# Reading a Nanobody Interface with QueH

The target is epoxyqueuosine reductase QueH from Bacillota, an enzyme that completes the synthesis of the modified tRNA nucleoside queuosine.

Target sequence: MNKTNYQLLLDEIIDGIVKNNLCPSLLMHSCCAPCSSYCLSYLVKYFSITVLYYNPNISPEEEYYKRVAEQQRLIRELPVENKISFVEGKYEPLKFFKMAEGLEDMPEGGERCFKCYEMRQREAAEYASLHGFDYFTTTLSISPHKNAQVLNETGLRLGEEYGVRYLVSDFKKKGGYQKSIQYSREYCLYRQNYCGCIFSKRNQVFVLKRNGDYNG

Starting nanobody: EVQLLESGGGEVQPGGSLRLSCAASGFTDSTDSMSWYRQAPGKQREWVSVIYGSDYTAYAESVKGRFTISRDNAKNTLYLQMSSLRAEDTAVYYCAKWSLRRSRGITRTYRYWGQGTLVTVKP

Co-folded model of the target and the binder:
């Protein structure tokens, strides 16, 4: 089986949108403001975007609200002509902790993280279906630590389950991760060196001590 | 105007093979995803397989390794090659396609379905 190039698939969709002078609605799940900065700047040209902020994995509660505020600030400050709407999902850390039972010691990128991605993508699919969006997607694929194939397979399956079209993506392509770093500097975005999950932060302690001191 | 037409269903013995076809016509967006679904008697419709773009494919766990989805863009035809068939594969099989359509001045995405083709695997 050939490895799928999700950016080429997205290019084909966008070409069709441009060729037919369309502007479909897109529900974009955002994992964090820095991750979404490139994704929004890129896709706002083609879609009418609503950002859904649903990240029950983030702890403690103070960190969650700090990141929500940063997401809203980025949306206000991006110099884009098309308005971006914002929806704050419920903060449900107990739902995340229940899902993670028995998976606490799994490494980052393992089964706990795949279930975490699915939990967040499922909320996006459900919201997009209930509110009549043309597409839903996630910013998670911009991270070099996240498997684009798993994210897209999950998104496509959930789109079938909820009757809403998933917009495939690999936001690492076209220099997306580097551009998100540039946006973070330009807008002084709060950056964190862990996904927000206490199990990922806890399991990283030994790696950090081996590799020396990190800033931030 | 738009149409999905399935064919190739029939009766087969356990372990046998069938090839389903779905002819698509009237669509202007040739590169979007196409899917197979199935509905067994008394059950809810379930997803079977999807093909997206030129060669992305995915399968339900129950059919992985036994079914192969493919598409001939020149003929606008979707295929499902089914092998090692089992009694639990008995169902009406449906082809489905997403498409953007302008309706009442608004562009929206719609899901189109064929009428189905019956596959019966004898016990």
């Amino acid at each position: 089986m050939n490895k799928t190039n999700y950016q080429l698939l997205l290019d084909e969709i966008i070409d069709g949108i441009v060729k037919n002078n369309l502007c479909p609605s897109l529900l974009m799940h955002s994992c964090c403001a820095p991750c979404s900065s490139y994704c929004l700047s890129y896709l706002v040209k083609y879609f009418s975007i609503t950002v859904l902020y649903y990240n029950p994995n983030i702890s403690p509660e103070e960190e969650y609200y700090k990141r929500v505020a940063e997401q809203q600030r980025l949306i206000r400050e991006l110099p884009v002509e098309n308005k971006i709407s914002f929806v704050e999902g419920k903060y449900e850390p107990l739902k995340f902790f229940k899902m993670a039972e028995g998976l606490e010691d799994m490494p980052e990128g393992g089964e706990r993280c795949f279930k975490c991605y699915e939990m967040r993508q499922r909320e996006a699919a459900e919201y997009a279906s209930l509110h009549g969006f043309d597409y839903f997607t996630t910013t998670l694929s911009i991270s070099p630590h996240k498997n684009a194939q798993v994210l897209n397979e999950t998104g496509l399956r959930l789109g079938e389950e909820y009757g809403v079209r998933y917009l495939v993506s690999d936001f690492k392509k076209k220099g997306g991760y580097q551009k998100s770093i540039q946006y973070s500097r330009e807008y002084c975005l709060y950056r964190q060196n862990y996904c927000g999950c206490i199990f990922s932060k806890r399991n990283q302690v030994f790696v950090l001590k081996r590799n020396g001191d990190y800033n931030g | 105007e738009v149409q999905l037409l399935e064919s190739g269903g029939g009766e087969v013995q356990p372990g046998g093979s069938l090839r389903l076809s779905c002819a698509a016509s009237g669509f202007t967006d040739s590169t979007d995803s196409m899917s197979w679904y199935r509905q067994a008697p008394g059950k809810q419709r379930e997803w079977v397989s999807v093909i997206y773009g030129s060669d992305y494919t995915a399968y339900a766990e129950s059919v992985k390794g036994r079914f192969t989805i493919s598409r001939d863009n020149a003929k606008n035809t979707l295929y499902l090659q089914m092998s090692s068939l089992r009694a639990e594969d008995t169902a009406v099989y449906y082809c489905a396609k997403w498409s953007l359509r302008r309706s009442r001045g608004i562009t929206r995405t719609y899901r189109y379905w064929g009428q189905g083709t019956l596959v019966t695997v004898k016990p």

The site combines target helices, carrying Y6, L9, I13, L156 and E160, with loops around L22 and R165 and the strand residue Y135. Numbering runs sequentially along each chain, without an antibody scheme. All structures and all effects on binding are computed, not measured. Each mutant is made from, and compared with, the best design so far, the incumbent.

## The binding loops and their partners

Binder D32 forms a salt bridge with target R165, while R102 brushes target N20, N21 and L22. Does D32→N with R102→K enhance binding?

Prediction: no, it reduces binding, and no reliable pose emerges. Losing the charge at 32 may contribute, but the edits are not separated.

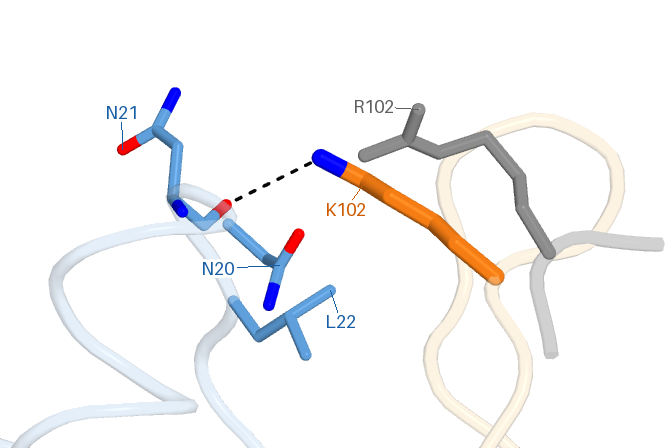
R102→K beside target N20, N21 and L22, with the old side chain gray, the new one orange and target residues blue. Here and below, any dashes link polar atoms that lie close in one sampled model; the text counts only contacts that most of the models share.

Binder T31 grazes target E12, and Y56 rests on target T4, Y6, E153 and L156. Is T31→H with Y56→D harmful or helpful to the complex?

Prediction: harmful, with the binder's placement uncertain. Aspartate may suit this partly nonpolar patch poorly, especially near acidic E153, though the histidine could also matter.

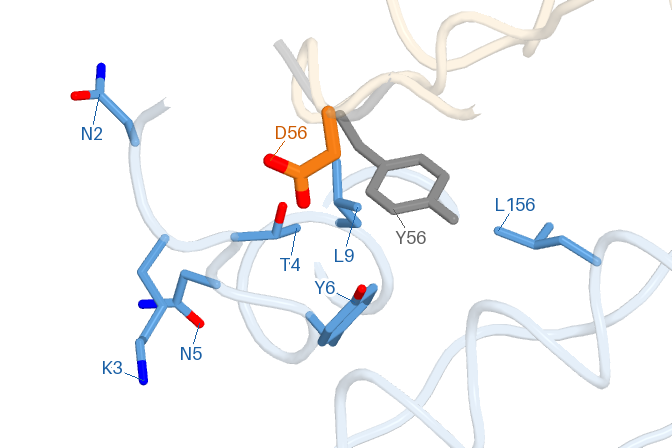
Y56→D laid onto the earlier pose, near target T4, Y6, L9 and L156.

Binder G53 lies at the edge of target L9 and E12. T109 sits against target D134 and hydrogen-bonds to it through its own backbone. Does G53→M with T109→D improve binding?

Prediction: no, it makes binding worse, and the pose is unresolved. Repulsion between the aspartates and crowding by methionine are both possible causes.

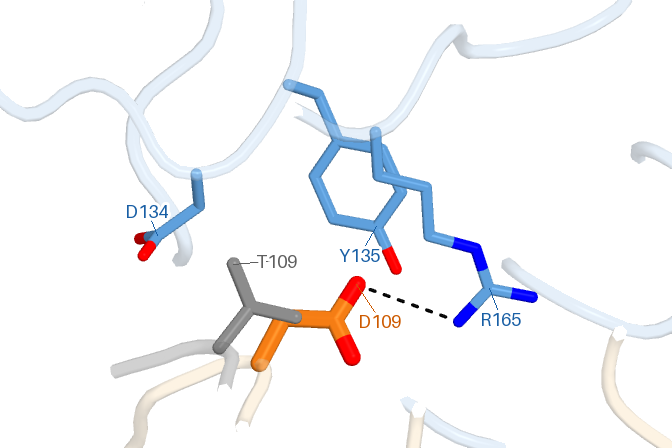
T109→D with target D134, Y135 and R165.

Binder Y52 covers target L9, I13, L156 and V168. What does Y52→N do to affinity?

Prediction: it lowers affinity, so the starting design is still the incumbent. There is no dependable pose to inspect, but a small polar amide is probably a poor partner for these hydrocarbon side chains.

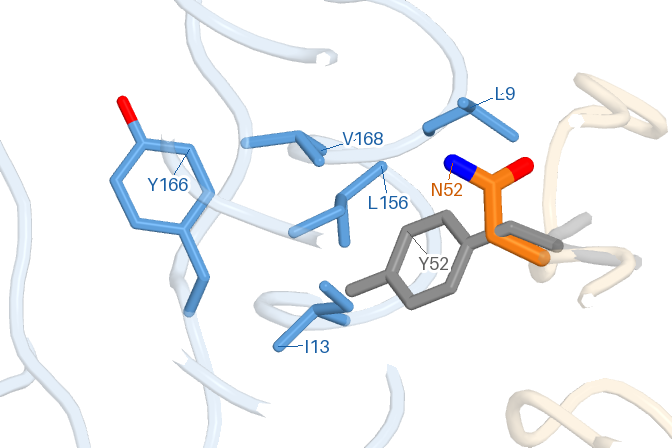
Y52→N laid onto the earlier pose, among target L9, I13, L156 and V168.

Binder S33 has no lasting contact, while Y52 covers that same nonpolar cluster. Is S33→F with Y52→V likely to make the binder stickier?

Prediction: yes, likely far stickier, and this mutant becomes the incumbent. F33 lies against target R165, and V52 keeps only L9. Binder S30 gains contact with target E12, and T31 with G16, although the salt bridges from binder D32 and R111 disappear. Moving the aromatic bulk from 52 to 33 may seat the loops better; the credit belongs to the pair.

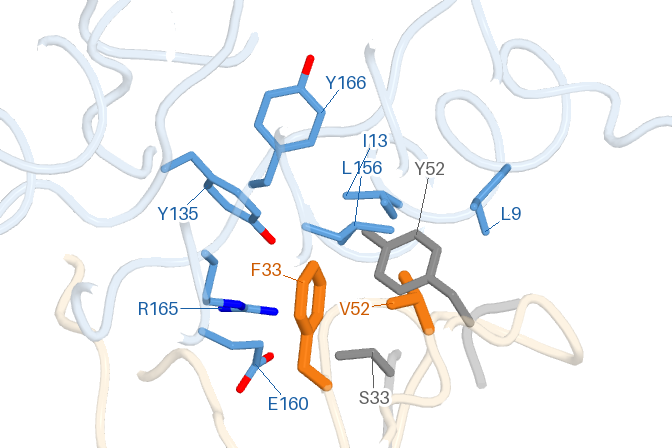
Y52→V and S33→F with target L9, I13, Y135, L156 and R165.

## The target's loops and the helical patch

Binder D29 hydrogen-bonds to target N20, and R101 just reaches target L22. Should D29→L with R101→G be considered a gain-of-binding mutant?

Prediction: no, it is about neutral, and the incumbent stays. L29 leans on N20, G101 remains marginal, and binder S30 and T31 lose contacts with target E12 and I17, respectively. Neither original charge seems essential.

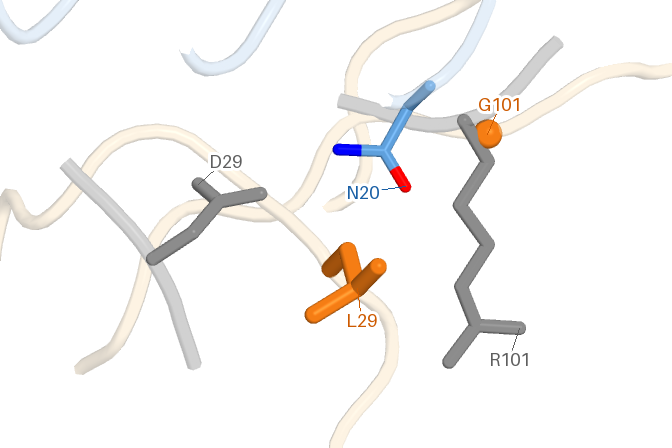
D29→L and R101→G with target N20, the old binder laid onto the new pose.

Binder T107 lies along target L22, C23 and P24, hydrogen-bonding to the C23 backbone. T109 hydrogen-bonds to target D134 and touches R165. Does T107→Y with T109→K enhance binding?

Prediction: no, it greatly reduces binding. Y107 keeps its predecessor's contacts, but K109 trades D134 and R165 for a hydrogen bond to the target F133 backbone, and binder L100 leaves target Y135. That pattern casts suspicion on the long lysine without isolating it.

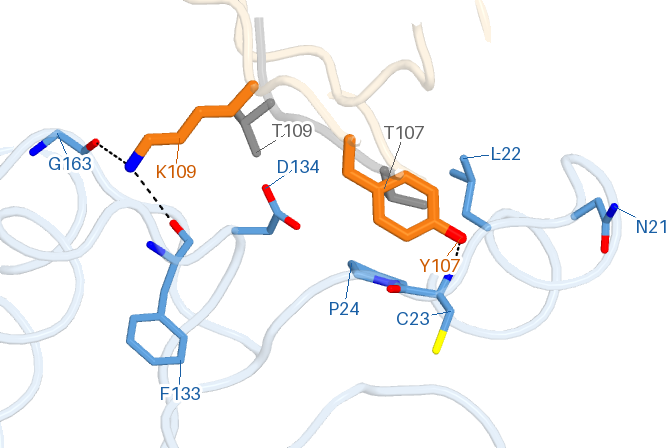
T107→Y and T109→K with target L22, C23, P24, F133 and D134.

Binder Y56 now meets target T4, Y6, L9 and L156, with a hydrogen bond to Y6, while A58 skims L156. Is Y56→Q with A58→K harmful or helpful?

Prediction: very harmful, with no trustworthy pose. Long polar side chains may be awkward beside the target's leucines, though either edit could dominate.

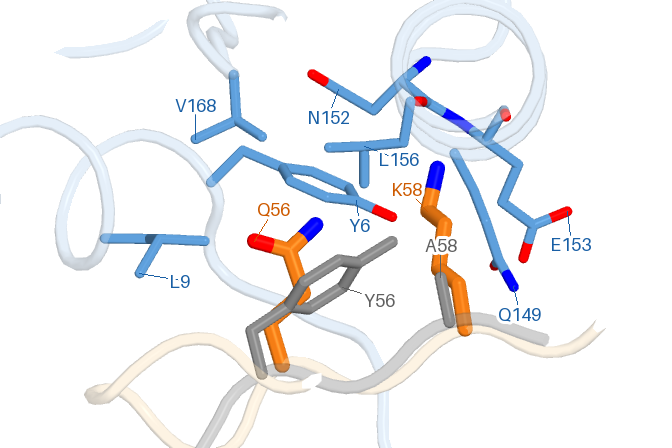
Y56→Q and A58→K laid onto the earlier pose, near target Y6, L9, E153 and L156.

Binder F33 rests against positively charged target R165. Does F33→D improve binding?

Prediction: no, binding gets worse. Yet binder D33 and D32 both form salt bridges with R165, and R111 regains its bridge to target E160. Meanwhile, S30 and T31 lose their hold on target E12 and G16. Charged groups pay a price for shedding water, so the ring's packing is plausibly worth more here than the added ion pairs.

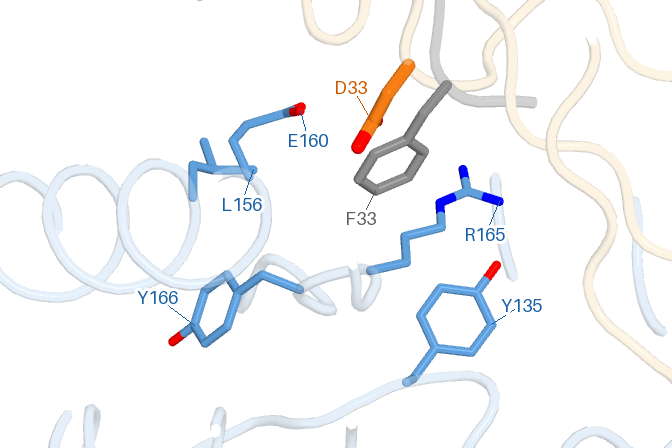
F33→D with target Y135, E160, R165 and Y166.

Binder G53 has only glancing contact with target L9 and E12, while T107 follows the target from L22 to P24. What does G53→S with T107→Y do to affinity?

Prediction: it lowers affinity sharply and leaves the pose in doubt. Position 53 may need glycine's small size or backbone freedom, which would fit the methionine mutant too, but neither replacement is made alone.

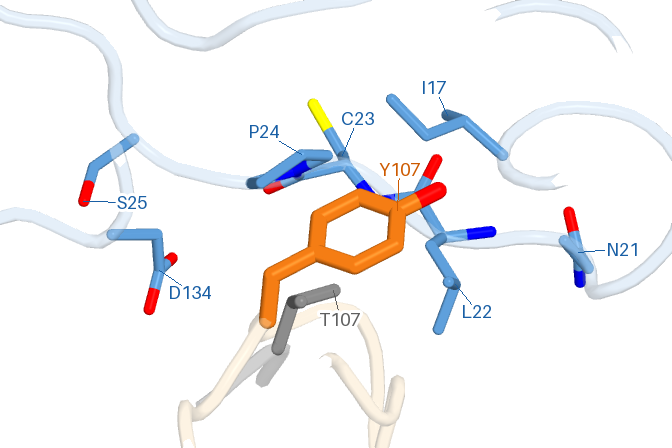
T107→Y laid onto the earlier pose, beside target L22, C23 and P24.

Binder L100 nestles among target L22, P24, D134, Y135 and R165. R111 touches target G163 and hydrogen-bonds to its backbone. Is L100→Y with R111→Y likely to make the binder stickier?

Prediction: no, likely much less sticky, and the complex cannot be placed with confidence. A ring may overfill the space at 100, or the arginine may be missed.

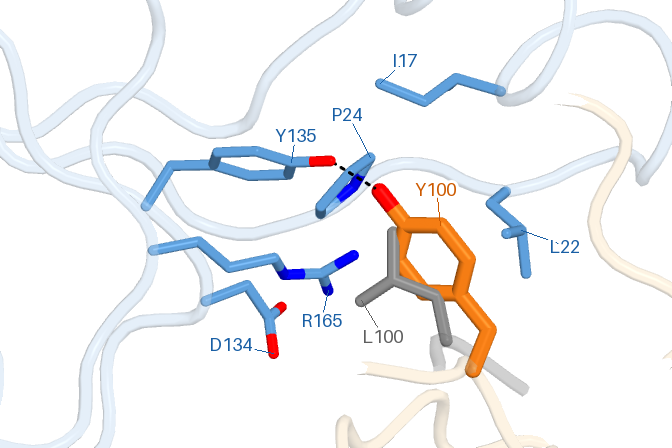
L100→Y among target L22, P24, D134, Y135 and R165.

Binder R102 hydrogen-bonds to the side chain and backbone of target N21, and T107 still lines target L22 to P24. Should R102→L with T107→Y count as a gain of binding?

Prediction: yes, it gains binding, and both edits enter the incumbent. L102 has no stable contact, and Y107 hardly reaches L22. Elsewhere, binder V50 meets target E160, L100 meets N20, and R111 recovers its salt bridge to E160, while S30 and T31 lose contacts. The edited residues' own contacts do not explain the gain, which may come from the loop resettling.

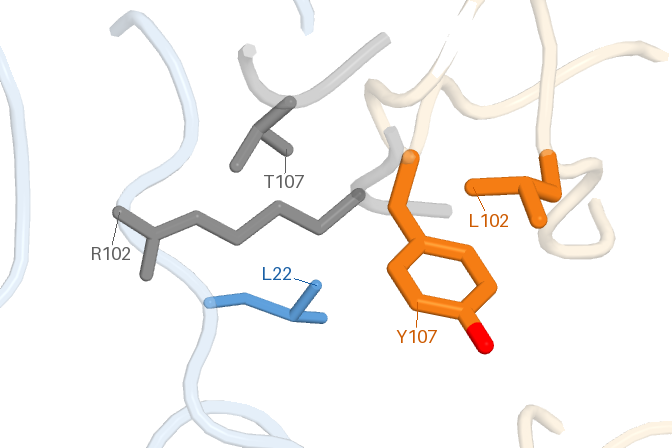
T107→Y and R102→L with target L22, the old binder laid onto the new pose.

## Around target L9, E160 and R165

Binder Y56 still spans target T4, Y6, L9 and L156 and hydrogen-bonds to Y6. Does Y56→V enhance binding?

Prediction: yes, it greatly enhances binding, and V56 is carried forward. Valine keeps Y6 and L9. Binder F33 now also reaches target Y135 and Y166, and T31 meets target E12 as S54 loses its hydrogen bonds there. This edit earns the credit alone, probably because removing the bulky ring lets neighboring parts of the binder fit more closely.

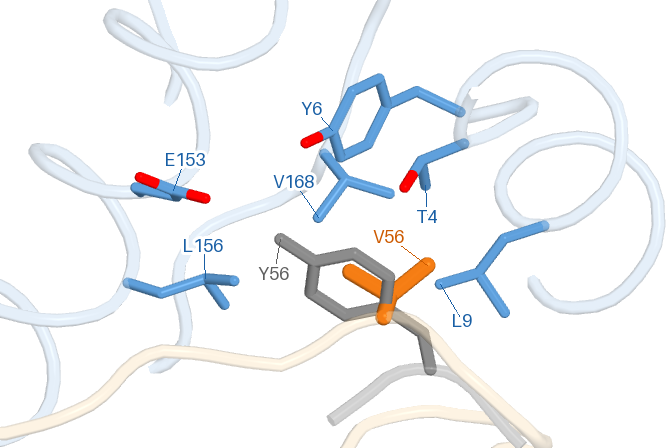
Y56→V with target T4, Y6, L9 and L156.

Binder F33 now sits among target Y135, R165 and Y166, and L100 touches target L22. Is F33→E with L100→I harmful or helpful?

Prediction: harmful. I100 retains L22, but E33 keeps only R165 of its packing partners and brings a negative charge close to target E160. Binder T31 also loses target E12 and I13. Lost packing and repulsion are likely causes, in line with aspartate's result at 33, though isoleucine may contribute.

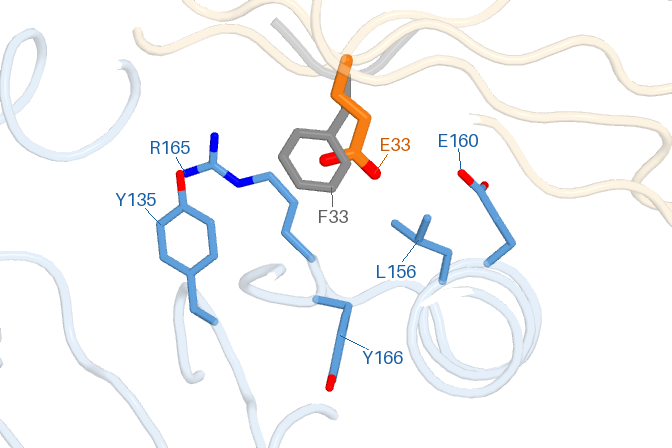
F33→E with target Y135, E160, R165 and Y166.

Binder W98 lies over target G163 and R165, with L100 against target L22. Does W98→H with L100→I improve binding?

Prediction: no, it weakens binding. H98 contacts target V164 and R165, I100 moves to D134 and R165, and binder F33 loses both target tyrosines. The original pair may help hold F33 in place.

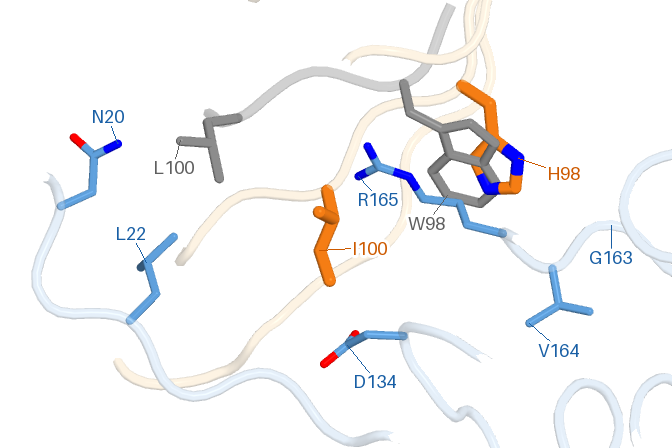
W98→H and L100→I with target L22, D134, G163, V164 and R165.

Binder V52 touches target L9, and R111 forms a salt bridge with target E160. What does V52→F with R111→K do to affinity?

Prediction: it lowers affinity greatly, with no convincing pose. A ring at 52 may crowd the interface now that F33 is present, and lysine, despite its charge, may not reproduce arginine's reach and hydrogen bonds.

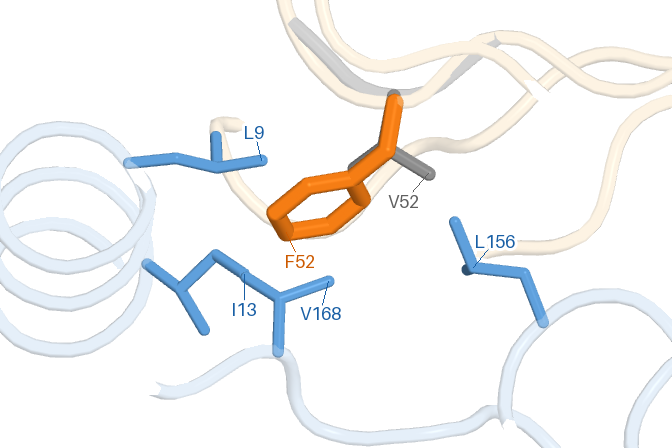
V52→F laid onto the earlier pose, among target L9, I13, L156 and V168.

Binder T31 rests on target E12 and I13, while R111 pairs with target E160. Is T31→Y with R111→N likely to make the binder stickier?

Prediction: no, likely less sticky. Y31 adds target G16, but N111 finds no steady partner and the pose shifts. Binder Y37 loses its hydrogen bond to the E160 backbone, F33 loses target Y166, and T109 loses target R165. The arginine may act as an anchor, although the new tyrosine could also drive the shift.

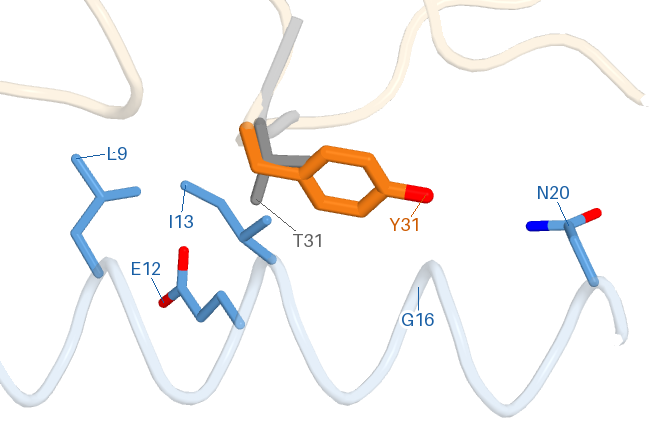
T31→Y with target E12, I13 and G16.

Binder V56 contacts target Y6 and L9. Should V56→G be considered a gain-of-binding mutant?

Prediction: no, binding is about the same, and valine stays. G56 scarcely meets the target, but binder D55 picks up target T4 and A58 picks up E153, perhaps offsetting contacts lost by T31 and V52. The tie suggests that valine's advantage over tyrosine comes mainly from being smaller.

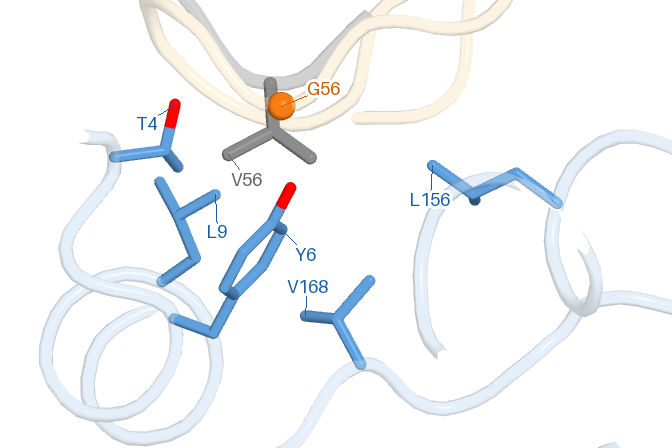
V56→G with target T4, Y6, L9 and L156.

## The whole interface

The best design carries S33→F, Y52→V, Y56→V, R102→L and T107→Y. It is predicted to bind far better than the start, with a confidently modelled interface.

Final sequence: EVQLLESGGGEVQPGGSLRLSCAASGFTDSTDFMSWYRQAPGKQREWVSVIVGSDVTAYAESVKGRFTISRDNAKNTLYLQMSSLRAEDTAVYYCAKWSLRLSRGIYRTYRYWGQGTLVTVKP

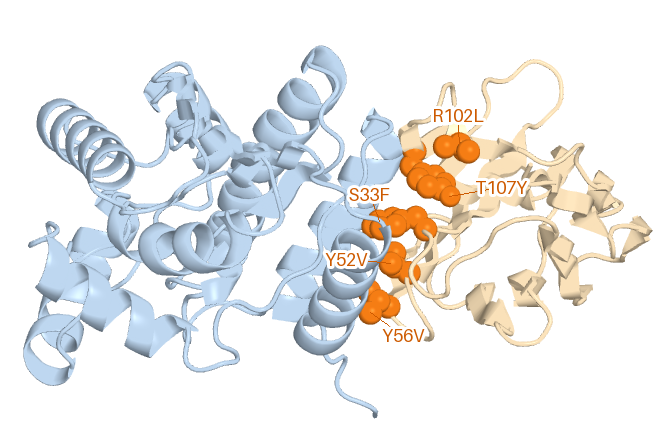
The final complex, with the target pale blue, the binder pale orange and side chains that differ from the start as orange spheres.

The predictions favor an aromatic ring at binder position 33, against target Y135, R165 and Y166, together with compact residues facing target Y6 and L9: valine at 52, and valine or glycine at 56. They favor surrounding target E160 with hydrogen bonds from binder S35 and Y37, a salt bridge from R111, and packing from W47 and V50, although of these only R111 is varied.

On evidence from paired edits, they also favor keeping binder T31, G53 and A58 along the helices and W98, L100 and T109 against the loops. L102 and Y107 are favored as a pair, apparently acting indirectly. The predictions argue against acids at 33, asparagine at 52 and tyrosine at 56, and less certainly against charges at 109 or a ring at 52 alongside F33. On this surface, well-placed bulk appears to count for more than extra salt bridges.